Side-chain swaps in a nanobody against a bacterial DUF1016 protein

The target is a bacterial DUF1016 N-terminal domain-containing protein: MKKDDITALYTPDFIQEIKRIVTNARQKAYAAINSAMVEAYWQMGKRIVEQEQQGKDRADYGSQLLKSLSKELTAEFGKGFPVNSLYYFRQFYLAFPEKLPTAWGILTCHITSVC

The starting binder is a nanobody: QVQLVESGGGLVQSGDSLRLSCTASGRSIIGYLTGWYRQAPGKRRELVADIFIFDMTHYADSVKGRFTISRDNTKDTVYLQMNSLKPEDTAVYYCNAYAPLLGEEYWGKGTQVTVSS

The predicted pose of the binder on its target:
Amino acid sequence: MKKDDITALYTPDFIQEIKRIVTNARQKAYAAINSAMVEAYWQMGKRIVEQEQQGKDRADYGSQLLKSLSKELTAEFGKGFPVNSLYYFRQFYLAFPEKLPTAWGILTCHITSVC
Amino acid sequence: QVQLVESGGGLVQSGDSLRLSCTASGRSIIGYLTGWYRQAPGKRRELVADIFIFDMTHYADSVKGRFTISRDNTKDTVYLQMNSLKPEDTAVYYCNAYAPLLGEEYWGKGTQVTVSS
Repeated sequence: MKKDDITALYTPDFIQEIKRIVTNARQKAYAAINSAMVEAYWQMGKRIVEQEQQGKDRADYGSQLLKSLSKELTAEFGKGFPVNSLYYFRQFYLAFPEKLPTAWGILTCHITSVC
Repeated sequence: QVQLVESGGGLVQSGDSLRLSCTASGRSIIGYLTGWYRQAPGKRRELVADIFIFDMTHYADSVKGRFTISRDNTKDTVYLQMNSLKPEDTAVYYCNAYAPLLGEEYWGKGTQVTVSS
């Protein structure tokens, strides 16, 4: 049975409305996940920088810290935490040390159409 | 899910330039750590460059000053501008998109870059 043969049950507008609802709901869910991830990146970066300050008198402490942290997080959570990612969390916090920037929220809203 | 499609590879001579593109489809990868890896025959896959939120970037030492990563978030596209290409840059170049914390990772199929003497 072709798609056109079932239009007597409903119009093409019905199908398009349902598809739009699904698409919009999926976009909103992913934007919320992205927002939570960015907050976590910032908070992890903050804690990493604070820990580095406690050990700054020891040679190579910062690099040893990230390597050890990556190993621990990978053992518990899987491959989500290479040293490169932890370094980026650190850099993210250093760029915005007072609070999580609202500019990220605005950018995410603009790109995903979720406000 | 997310599909990554690379383009822009090819055969060039030493000293030439190429620009690679990687476009994401399926869903937005805003907030992902995205970038380029390469693998030459008989070698391990290695990071070339990546870009994170607010255009924070990192480059392998072997490409600093010659390669530039950038992106256009409105097109979900990441670019690698490769200048002053050398025969040792010959490899398959792979686009990668990675969500730290969640561990979601996507790879493109790769694009061949061949730099002749």

The site is mostly helical, with aromatic residues such as the target's Tyr41, Tyr88, Phe89 and Phe92, and a loop from Lys79 to Pro82. Numbering runs sequentially along each chain, without an antibody scheme. Every structure and outcome here is a model's prediction, not a measurement. Each variant is made from and compared with the reference, the best design so far. Swapped residues are always the binder's, and the residues they touch are the target's.

Variant 1 changes aspartate 50 to tyrosine in CDR2. Asp50 hydrogen-bonds to Asn84 and Tyr88. Is this a predicted gain or loss for binding?

Result: Seemingly a loss. The model finds no reliable pose. A bulky ring probably cannot reproduce the short carboxylate's hydrogen bonds.

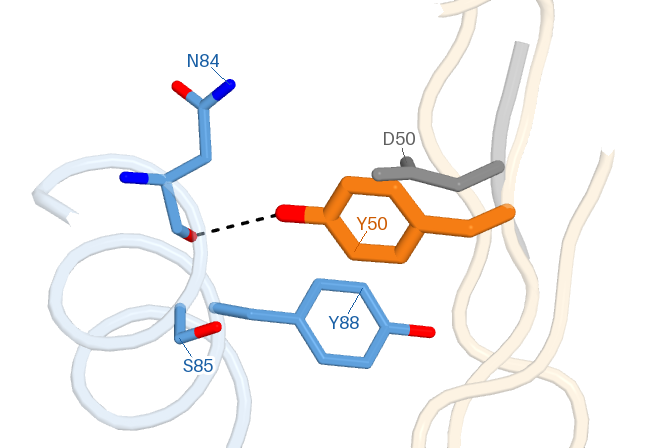
Aspartate 50 to tyrosine near target Asn84, Ser85 and Tyr88, with the old side chain gray, the new one orange and the target blue. Dashes in these pictures mark polar contacts in a single prediction; the text goes by what most predictions agree on, which may be fewer bonds.

Variant 2 changes phenylalanine 52 to valine. This CDR2 ring sits against Tyr41, Tyr88 and Phe89. Is the variant predicted to be the better binder?

Result: No, predicted worse, and its placement is uncertain. Valine is likely too short to fill this aromatic cluster.

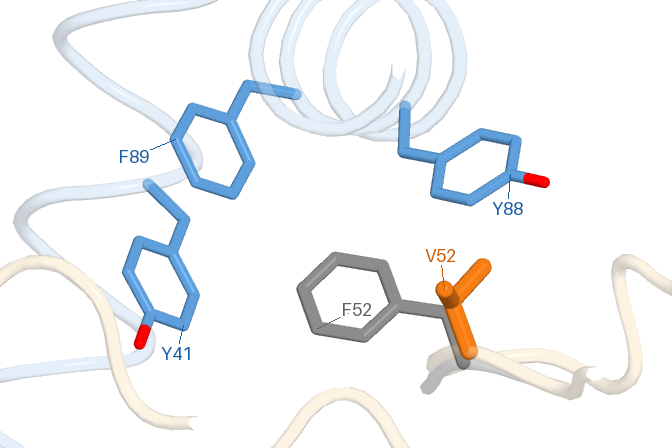
Phenylalanine 52 to valine beside target Tyr41, Tyr88 and Phe89.

Variant 3 changes arginine 27 to glutamine in CDR1, plus proline 100 to tyrosine and leucine 102 to arginine in CDR3. Arg27 touches Tyr30, Pro100 meets Tyr41, Ser85 and Phe89, and Leu102 touches Met37. Should we expect it to outdo the reference?

Result: No, it is a poorer predicted binder, with no dependable pose. Tyrosine may crowd position 100, but the three effects cannot be separated.

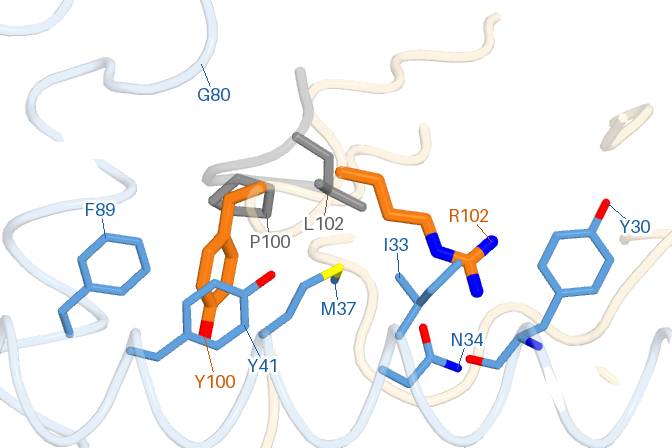
Proline 100 to tyrosine and leucine 102 to arginine, laid onto the reference pose near target Met37, Tyr41 and Phe89.

Variant 4 changes isoleucine 53 to methionine and tyrosine 98 to arginine. Ile53, in CDR2, rests on Phe92, while Tyr98, in CDR3, hydrogen-bonds to the backbone of Lys79 and Gly80. Is predicted binding worse?

Result: Yes, worse. The model cannot place it confidently. A positive charge near Lys79 could be unfavorable, though methionine may also contribute.

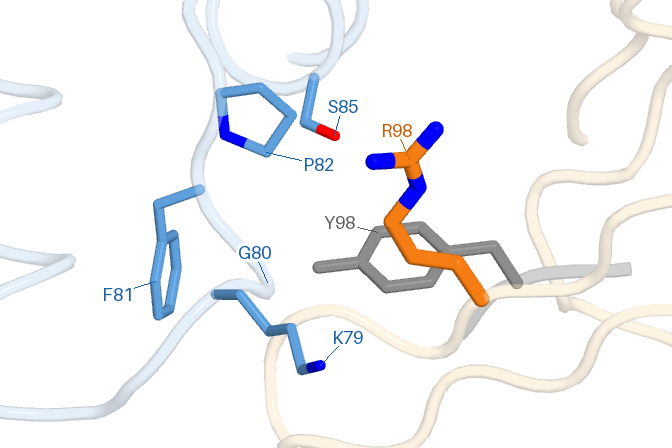
Tyrosine 98 to arginine beside target Lys79, Gly80 and Pro82.

Variant 5 changes methionine 56 to tyrosine and leucine 102 to glycine. Met56, in CDR2, lies against Tyr88, Gln91 and Phe92, and Leu102 against Met37. Does the model see a gain or a loss?

Result: Seemingly a loss, with the docking left unresolved. Tyrosine is less adaptable than methionine, and glycine removes a hydrophobic side chain, so either could be responsible.

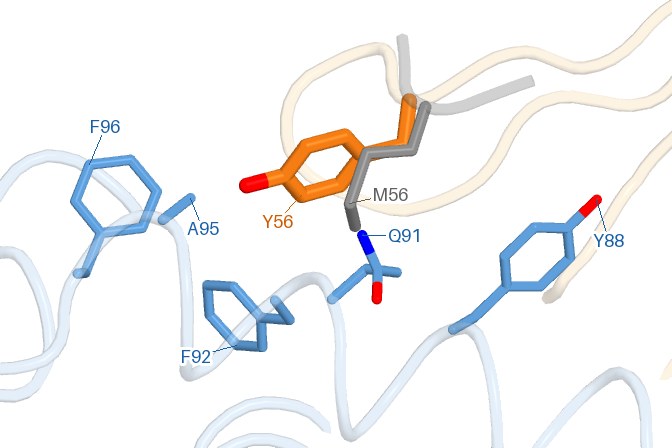
Methionine 56 to tyrosine near target Tyr88, Gln91 and Phe92.

Variant 6 changes isoleucine 30 to glutamine and isoleucine 53 to tyrosine. Ile30, in CDR1, touches Ile111 and makes a backbone hydrogen bond with Asn34; Ile53 touches Phe92. Is this predicted to bind better?

Result: No, predicted worse, and no trustworthy pose emerges. Both swaps bring polar groups to hydrophobic contacts, a plausible cost.

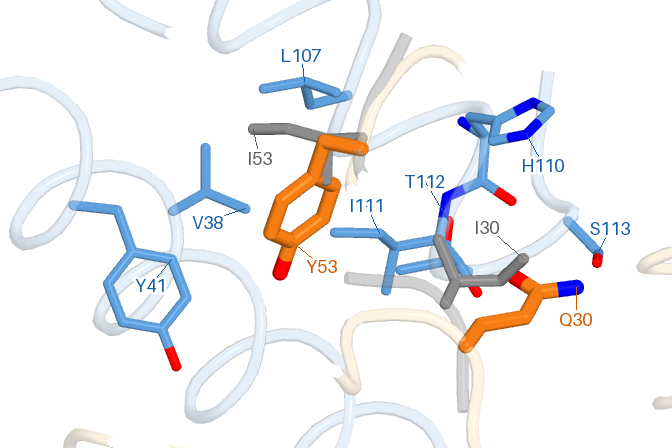
Isoleucine 30 to glutamine and isoleucine 53 to tyrosine near target Val38, His110 and Ile111.

Variant 7 changes phenylalanine 52 to tyrosine, tyrosine 98 to asparagine and glutamate 105 to tyrosine. Phe52 sits in the aromatic cluster, Tyr98 lies on Gly80 and Pro82, and Glu105, in CDR3, forms a salt bridge with Lys79. Would you expect a better binder?

Result: No, the model rates it poorer and is unsure where it sits. Losing the salt bridge, shortening residue 98 or burying a hydroxyl could each matter.

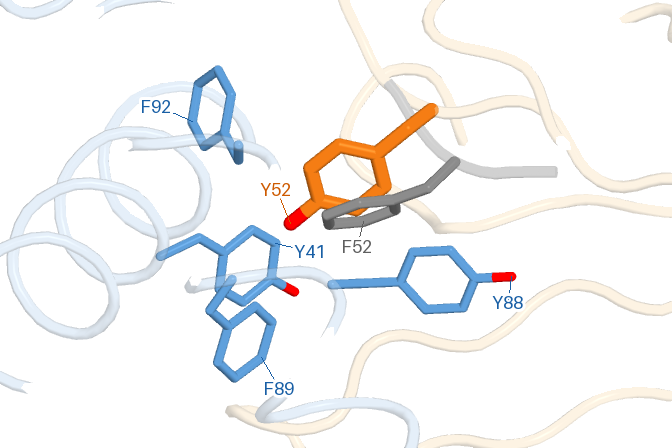
Phenylalanine 52 to tyrosine among target Tyr41, Tyr88, Phe89 and Phe92.

Variant 8 changes leucine 33 to isoleucine in CDR1 and phenylalanine 54 to leucine in CDR2. Leu33 touches Tyr88, and Phe54 touches Phe92 and Phe96. Is it predicted to bind worse than the reference?

Result: No, it is predicted better and becomes the reference. The binder's Ile33 adds Ser85, and Leu54 keeps both aromatic partners. CDR3 gains packing on Phe81 and Tyr41 but loses hydrogen bonds to Tyr41 and Gly80. The pair may let the loops settle more snugly, though neither swap can be credited alone.

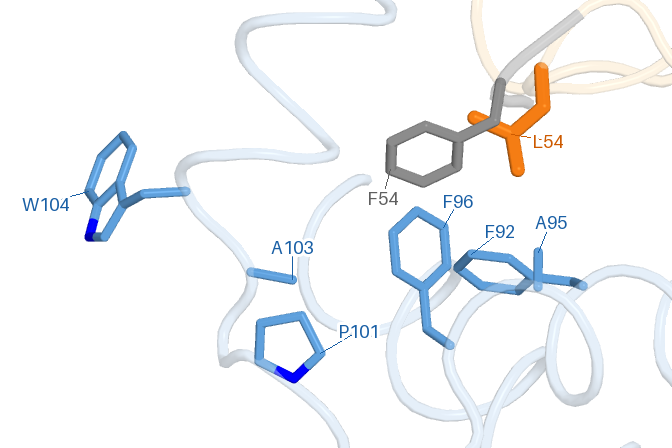
Phenylalanine 54 to leucine beside target Phe92, Ala95 and Phe96.

Variant 9 changes leucine 54 to phenylalanine, threonine 57 to isoleucine and proline 100 to asparagine. Leu54 meets Phe92 and Phe96, Thr57 in CDR2 grazes Tyr88, and Pro100 now meets Gly80, Phe81 and Phe89. Is this a computed gain or loss?

Result: Seemingly a loss. Phe54 adds Ile106, Ile57 remains peripheral, and Asn100 hydrogen-bonds to Tyr41, Gly80 and Ser85. These added contacts do not explain the decline, although burying a polar amide may cost more than its bonds return.

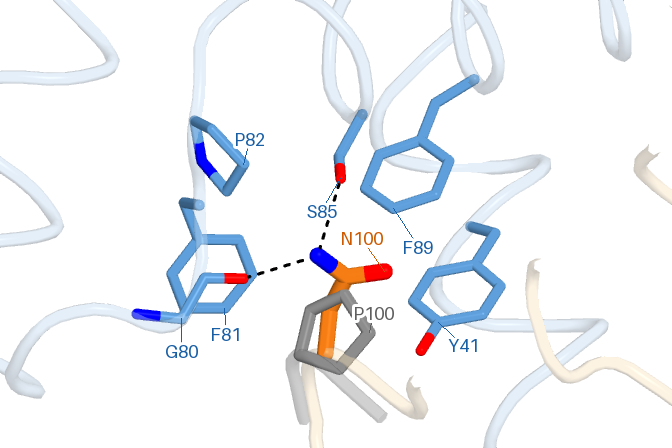
Proline 100 to asparagine near target Tyr41, Gly80, Ser85 and Phe89.

Variant 10 changes isoleucine 33 to phenylalanine and leucine 101 to phenylalanine. The binder's Ile33 touches Ser85 and Tyr88, while Leu101, in CDR3, touches Met37, Tyr41 and Phe81. Is it the better predicted binder?

Result: No, predicted worse. Phe33 reaches Phe89, and Phe101 reaches Ala40 and Met44. The binder's Gly31 gains a backbone hydrogen bond to Tyr41, but its Asp50 loses one to Tyr88. The larger rings may push the interface out of alignment.

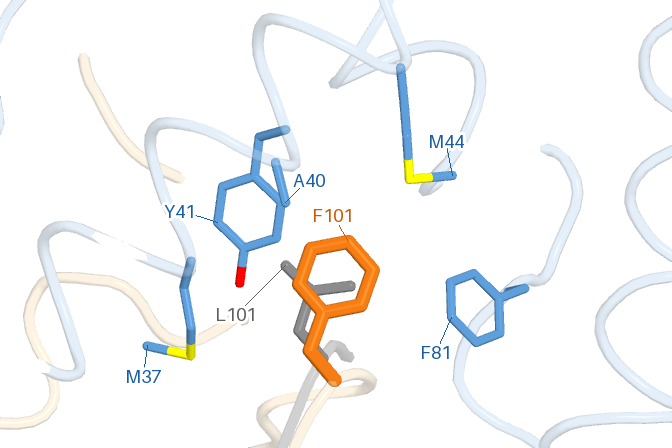
Leucine 101 to phenylalanine near target Met37, Ala40, Tyr41, Met44 and Phe81.

Variant 11 changes leucine 54 to lysine. Leu54 lies against Phe92 and Phe96. Should this bind better than the reference, according to the model?

Result: No, it is a poorer predicted binder. Lys54 keeps Phe96 but loses Phe92, suggesting that a charged, flexible chain covers this hydrophobic patch less well.

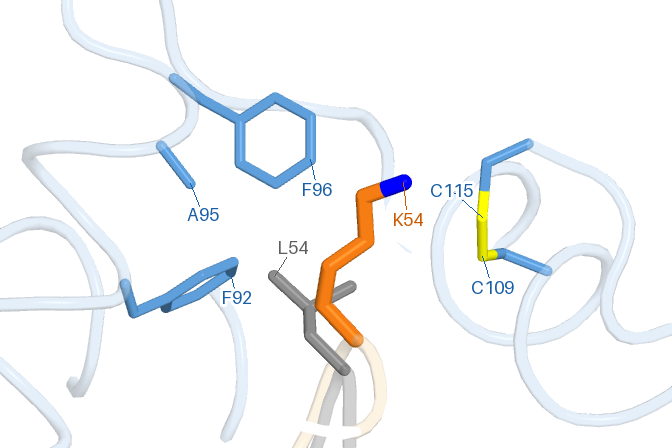
Leucine 54 to lysine beside target Phe92 and Phe96.

Variant 12 changes phenylalanine 52 to leucine and threonine 57 to isoleucine. Phe52 contacts Tyr41, Tyr88 and Phe89, while Thr57 only brushes Tyr88. Is binding expected to worsen?

Result: Yes, predicted far worse, with no convincing pose. Position 52 is the likelier cause, since variant 9 docked with Ile57 and valine alone at 52 also unsettled the pose.

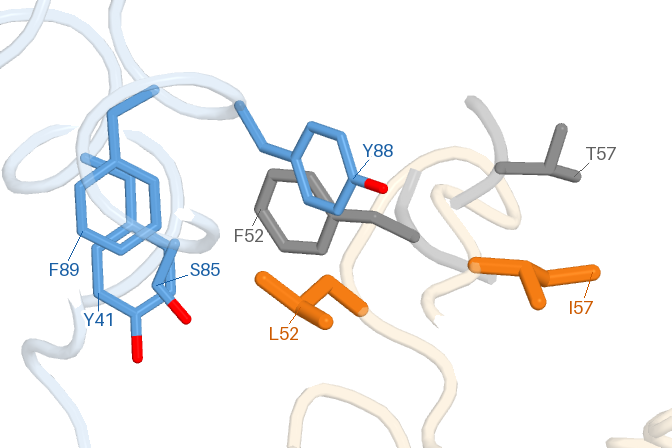
Phenylalanine 52 to leucine and threonine 57 to isoleucine near target Tyr41, Tyr88 and Phe89.

Variant 13 changes isoleucine 53 to phenylalanine. Ile53 rests on Phe92. Is that a gain or a loss in modelled binding?

Result: Seemingly a loss. Phe53 keeps Phe92 and adds Val38, so the contacts give no clear reason. A rigid ring may fit awkwardly here.

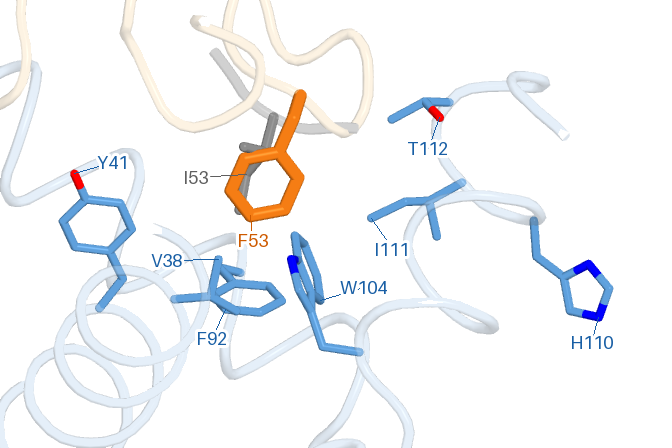
Isoleucine 53 to phenylalanine near target Val38, Tyr41 and Phe92.

Variant 14 changes leucine 101 to lysine. Leu101 nestles against Met37, Tyr41 and Phe81. Is the variant predicted to be the better binder?

Result: No, predicted far worse, and the model loses confidence in the pose. Burying a charge in this hydrophobic pocket is the likely problem.

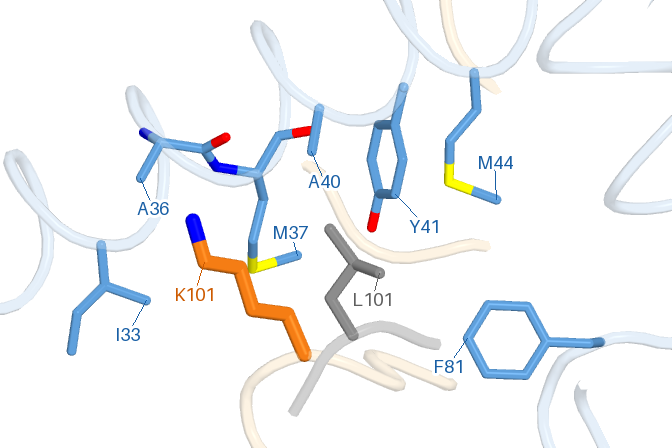
Leucine 101 to lysine, laid onto the reference pose near target Met37, Tyr41 and Phe81.

Variant 15 changes isoleucine 30 to tryptophan, tyrosine 32 to tryptophan and isoleucine 53 to leucine. Ile30 touches Ile111, Tyr32 in CDR1 has no consistent partner, and Ile53 touches Phe92. Would you expect it to outdo the reference?

Result: Yes, it is a far better predicted binder and becomes the reference. Trp30 spreads across Asn34, Val38, Ile106, Leu107 and His110, and Leu53 adds Val38 and His110. The Trp32 side chain and the binder's backbone at 28 and 30 hydrogen-bond to Asn34. Together the swaps probably bury more hydrophobic surface and anchor CDR1, but their shares are unknown.

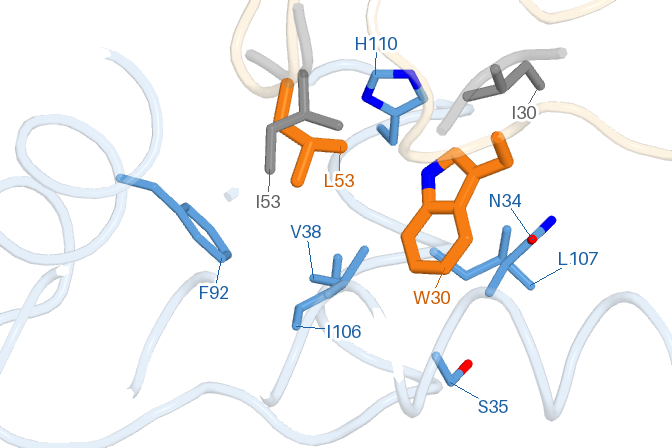
Isoleucine 30 to tryptophan and isoleucine 53 to leucine near target Asn34, Val38, Phe92, Ile106 and His110.

Variant 16 changes leucine 53 to phenylalanine. Leu53 contacts Val38, Phe92 and His110. Is predicted binding worse?

Result: Yes, worse. Phe53 trades Val38 for Ile106. Phenylalanine has now trailed both isoleucine and leucine, suggesting that this space suits a branched aliphatic shape.

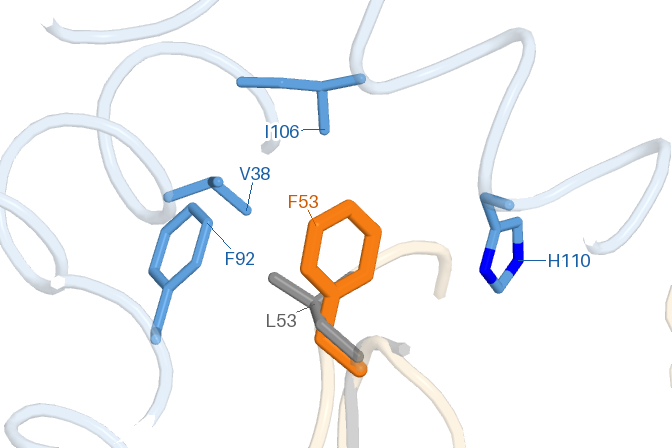
Leucine 53 to phenylalanine among target Val38, Phe92, Ile106 and His110.

Variant 17 changes tryptophan 30 to methionine, aspartate 50 to phenylalanine and proline 100 to phenylalanine. Trp30 covers the patch around Val38 and Ile106, Asp50 hydrogen-bonds to Tyr88, and Pro100 touches Phe81 and Phe89. Is this a predicted gain or loss?

Result: Seemingly a large loss, with no credible pose. Rings at 50 and 100 appeared in earlier setbacks, and methionine offers less surface than tryptophan, so all three are suspects.

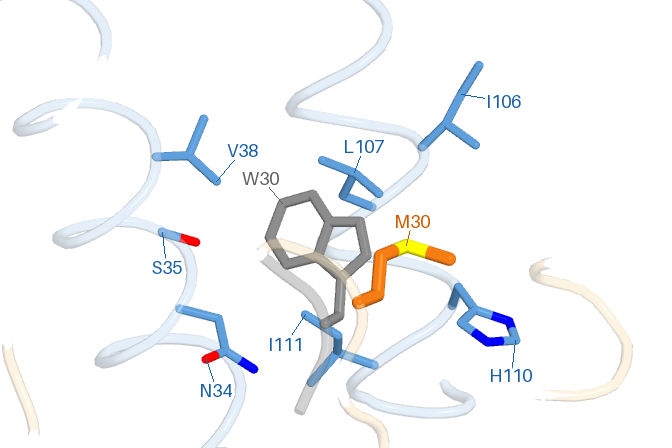
Tryptophan 30 to methionine near target Asn34, Val38, Ile106 and His110.

Variant 18 changes tryptophan 30 to isoleucine, tyrosine 98 to leucine and leucine 101 to phenylalanine. Trp30 covers the same patch, Tyr98 now only skims Gly80, Pro82 and Ser85, and Leu101 meets Met37, Ala40 and Tyr41. Is it predicted to bind better?

Result: No, predicted worse. Leu98 rests on Gly80 and Pro82, and Phe101 adds Met44, Phe81 and Phe89, but Ile30 gives up Val38, Ile106 and Leu107. That lost coverage may outweigh the additions, though the swaps are not isolated.

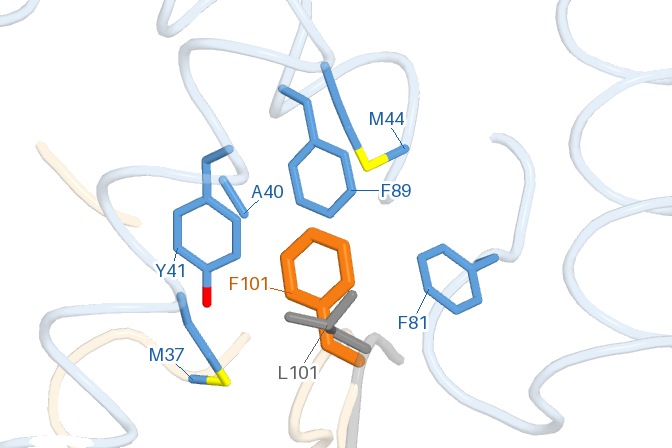
Leucine 101 to phenylalanine near target Met37, Met44, Phe81 and Phe89.

Variant 19 changes proline 100 to alanine. Pro100 lies against Phe81 and Phe89. Should we expect a better binder than the reference?

Result: Yes, it is the better predicted binder and becomes the reference. Ala100 touches Gly80 and Phe81 and makes a backbone hydrogen bond with Tyr41. Asn100 also made that bond, so the advantage may lie in freeing the backbone while keeping the side chain small and nonpolar.

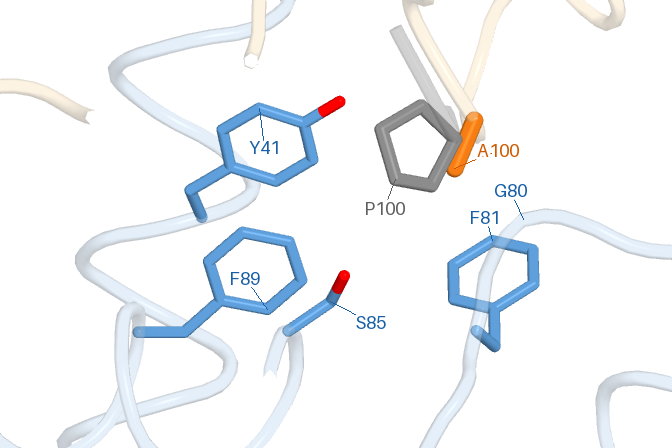
Proline 100 to alanine near target Tyr41, Gly80, Phe81 and Phe89.

The best design overall is variant 19: QVQLVESGGGLVQSGDSLRLSCTASGRSIWGWITGWYRQAPGKRRELVADIFLLDMTHYADSVKGRFTISRDNTKDTVYLQMNSLKPEDTAVYYCNAYAALLGEEYWGKGTQVTVSS

It carries Trp30, Trp32, Ile33, Leu53, Leu54 and Ala100, has a confidently modelled interface, and is predicted to bind far better than the start.

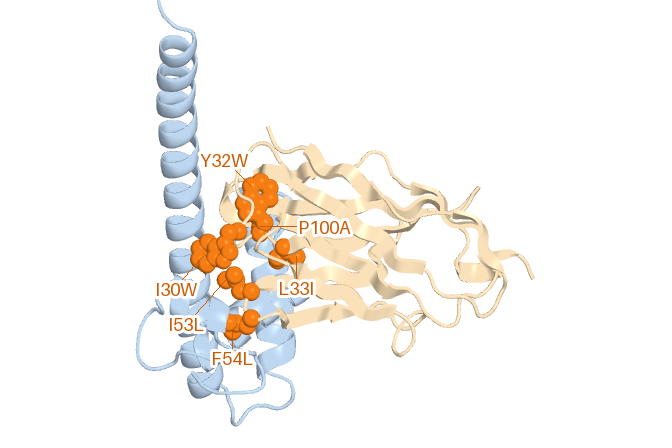
The final complex, with the target pale blue, the binder pale orange and side chains that differ from the start as orange spheres.

For this target, the predictions favor a hydrophobic core with polar anchors. In CDR2, they favor Phe52 against the target's Tyr41, Tyr88 and Phe89, leucines at 53 and 54 over the patch around its Phe92 and Phe96, and Asp50 hydrogen-bonded to its Tyr88. In CDR1, they favor Trp30 on the target's Val38 and Ile106, Trp32 bonded to its Asn34, and Ile33 against its Tyr88, although these arrived alongside other swaps. In CDR3, they favor a small alanine at 100 and leucine at 101 beside the target's Met37 and Tyr41. The binder's Met56, Tyr98, Leu102 and Glu105, the last paired with the target's Lys79, are retained but were never swapped alone.

The predictions disfavor lysine at binder positions 54 and 101, a smaller side chain at 52, tyrosine at 50 and phenylalanine at 53. Rings at 100 and 101 appeared only in poorer combinations. Extra contacts alone do not ensure better predicted binding; shape and polarity have to suit the patch.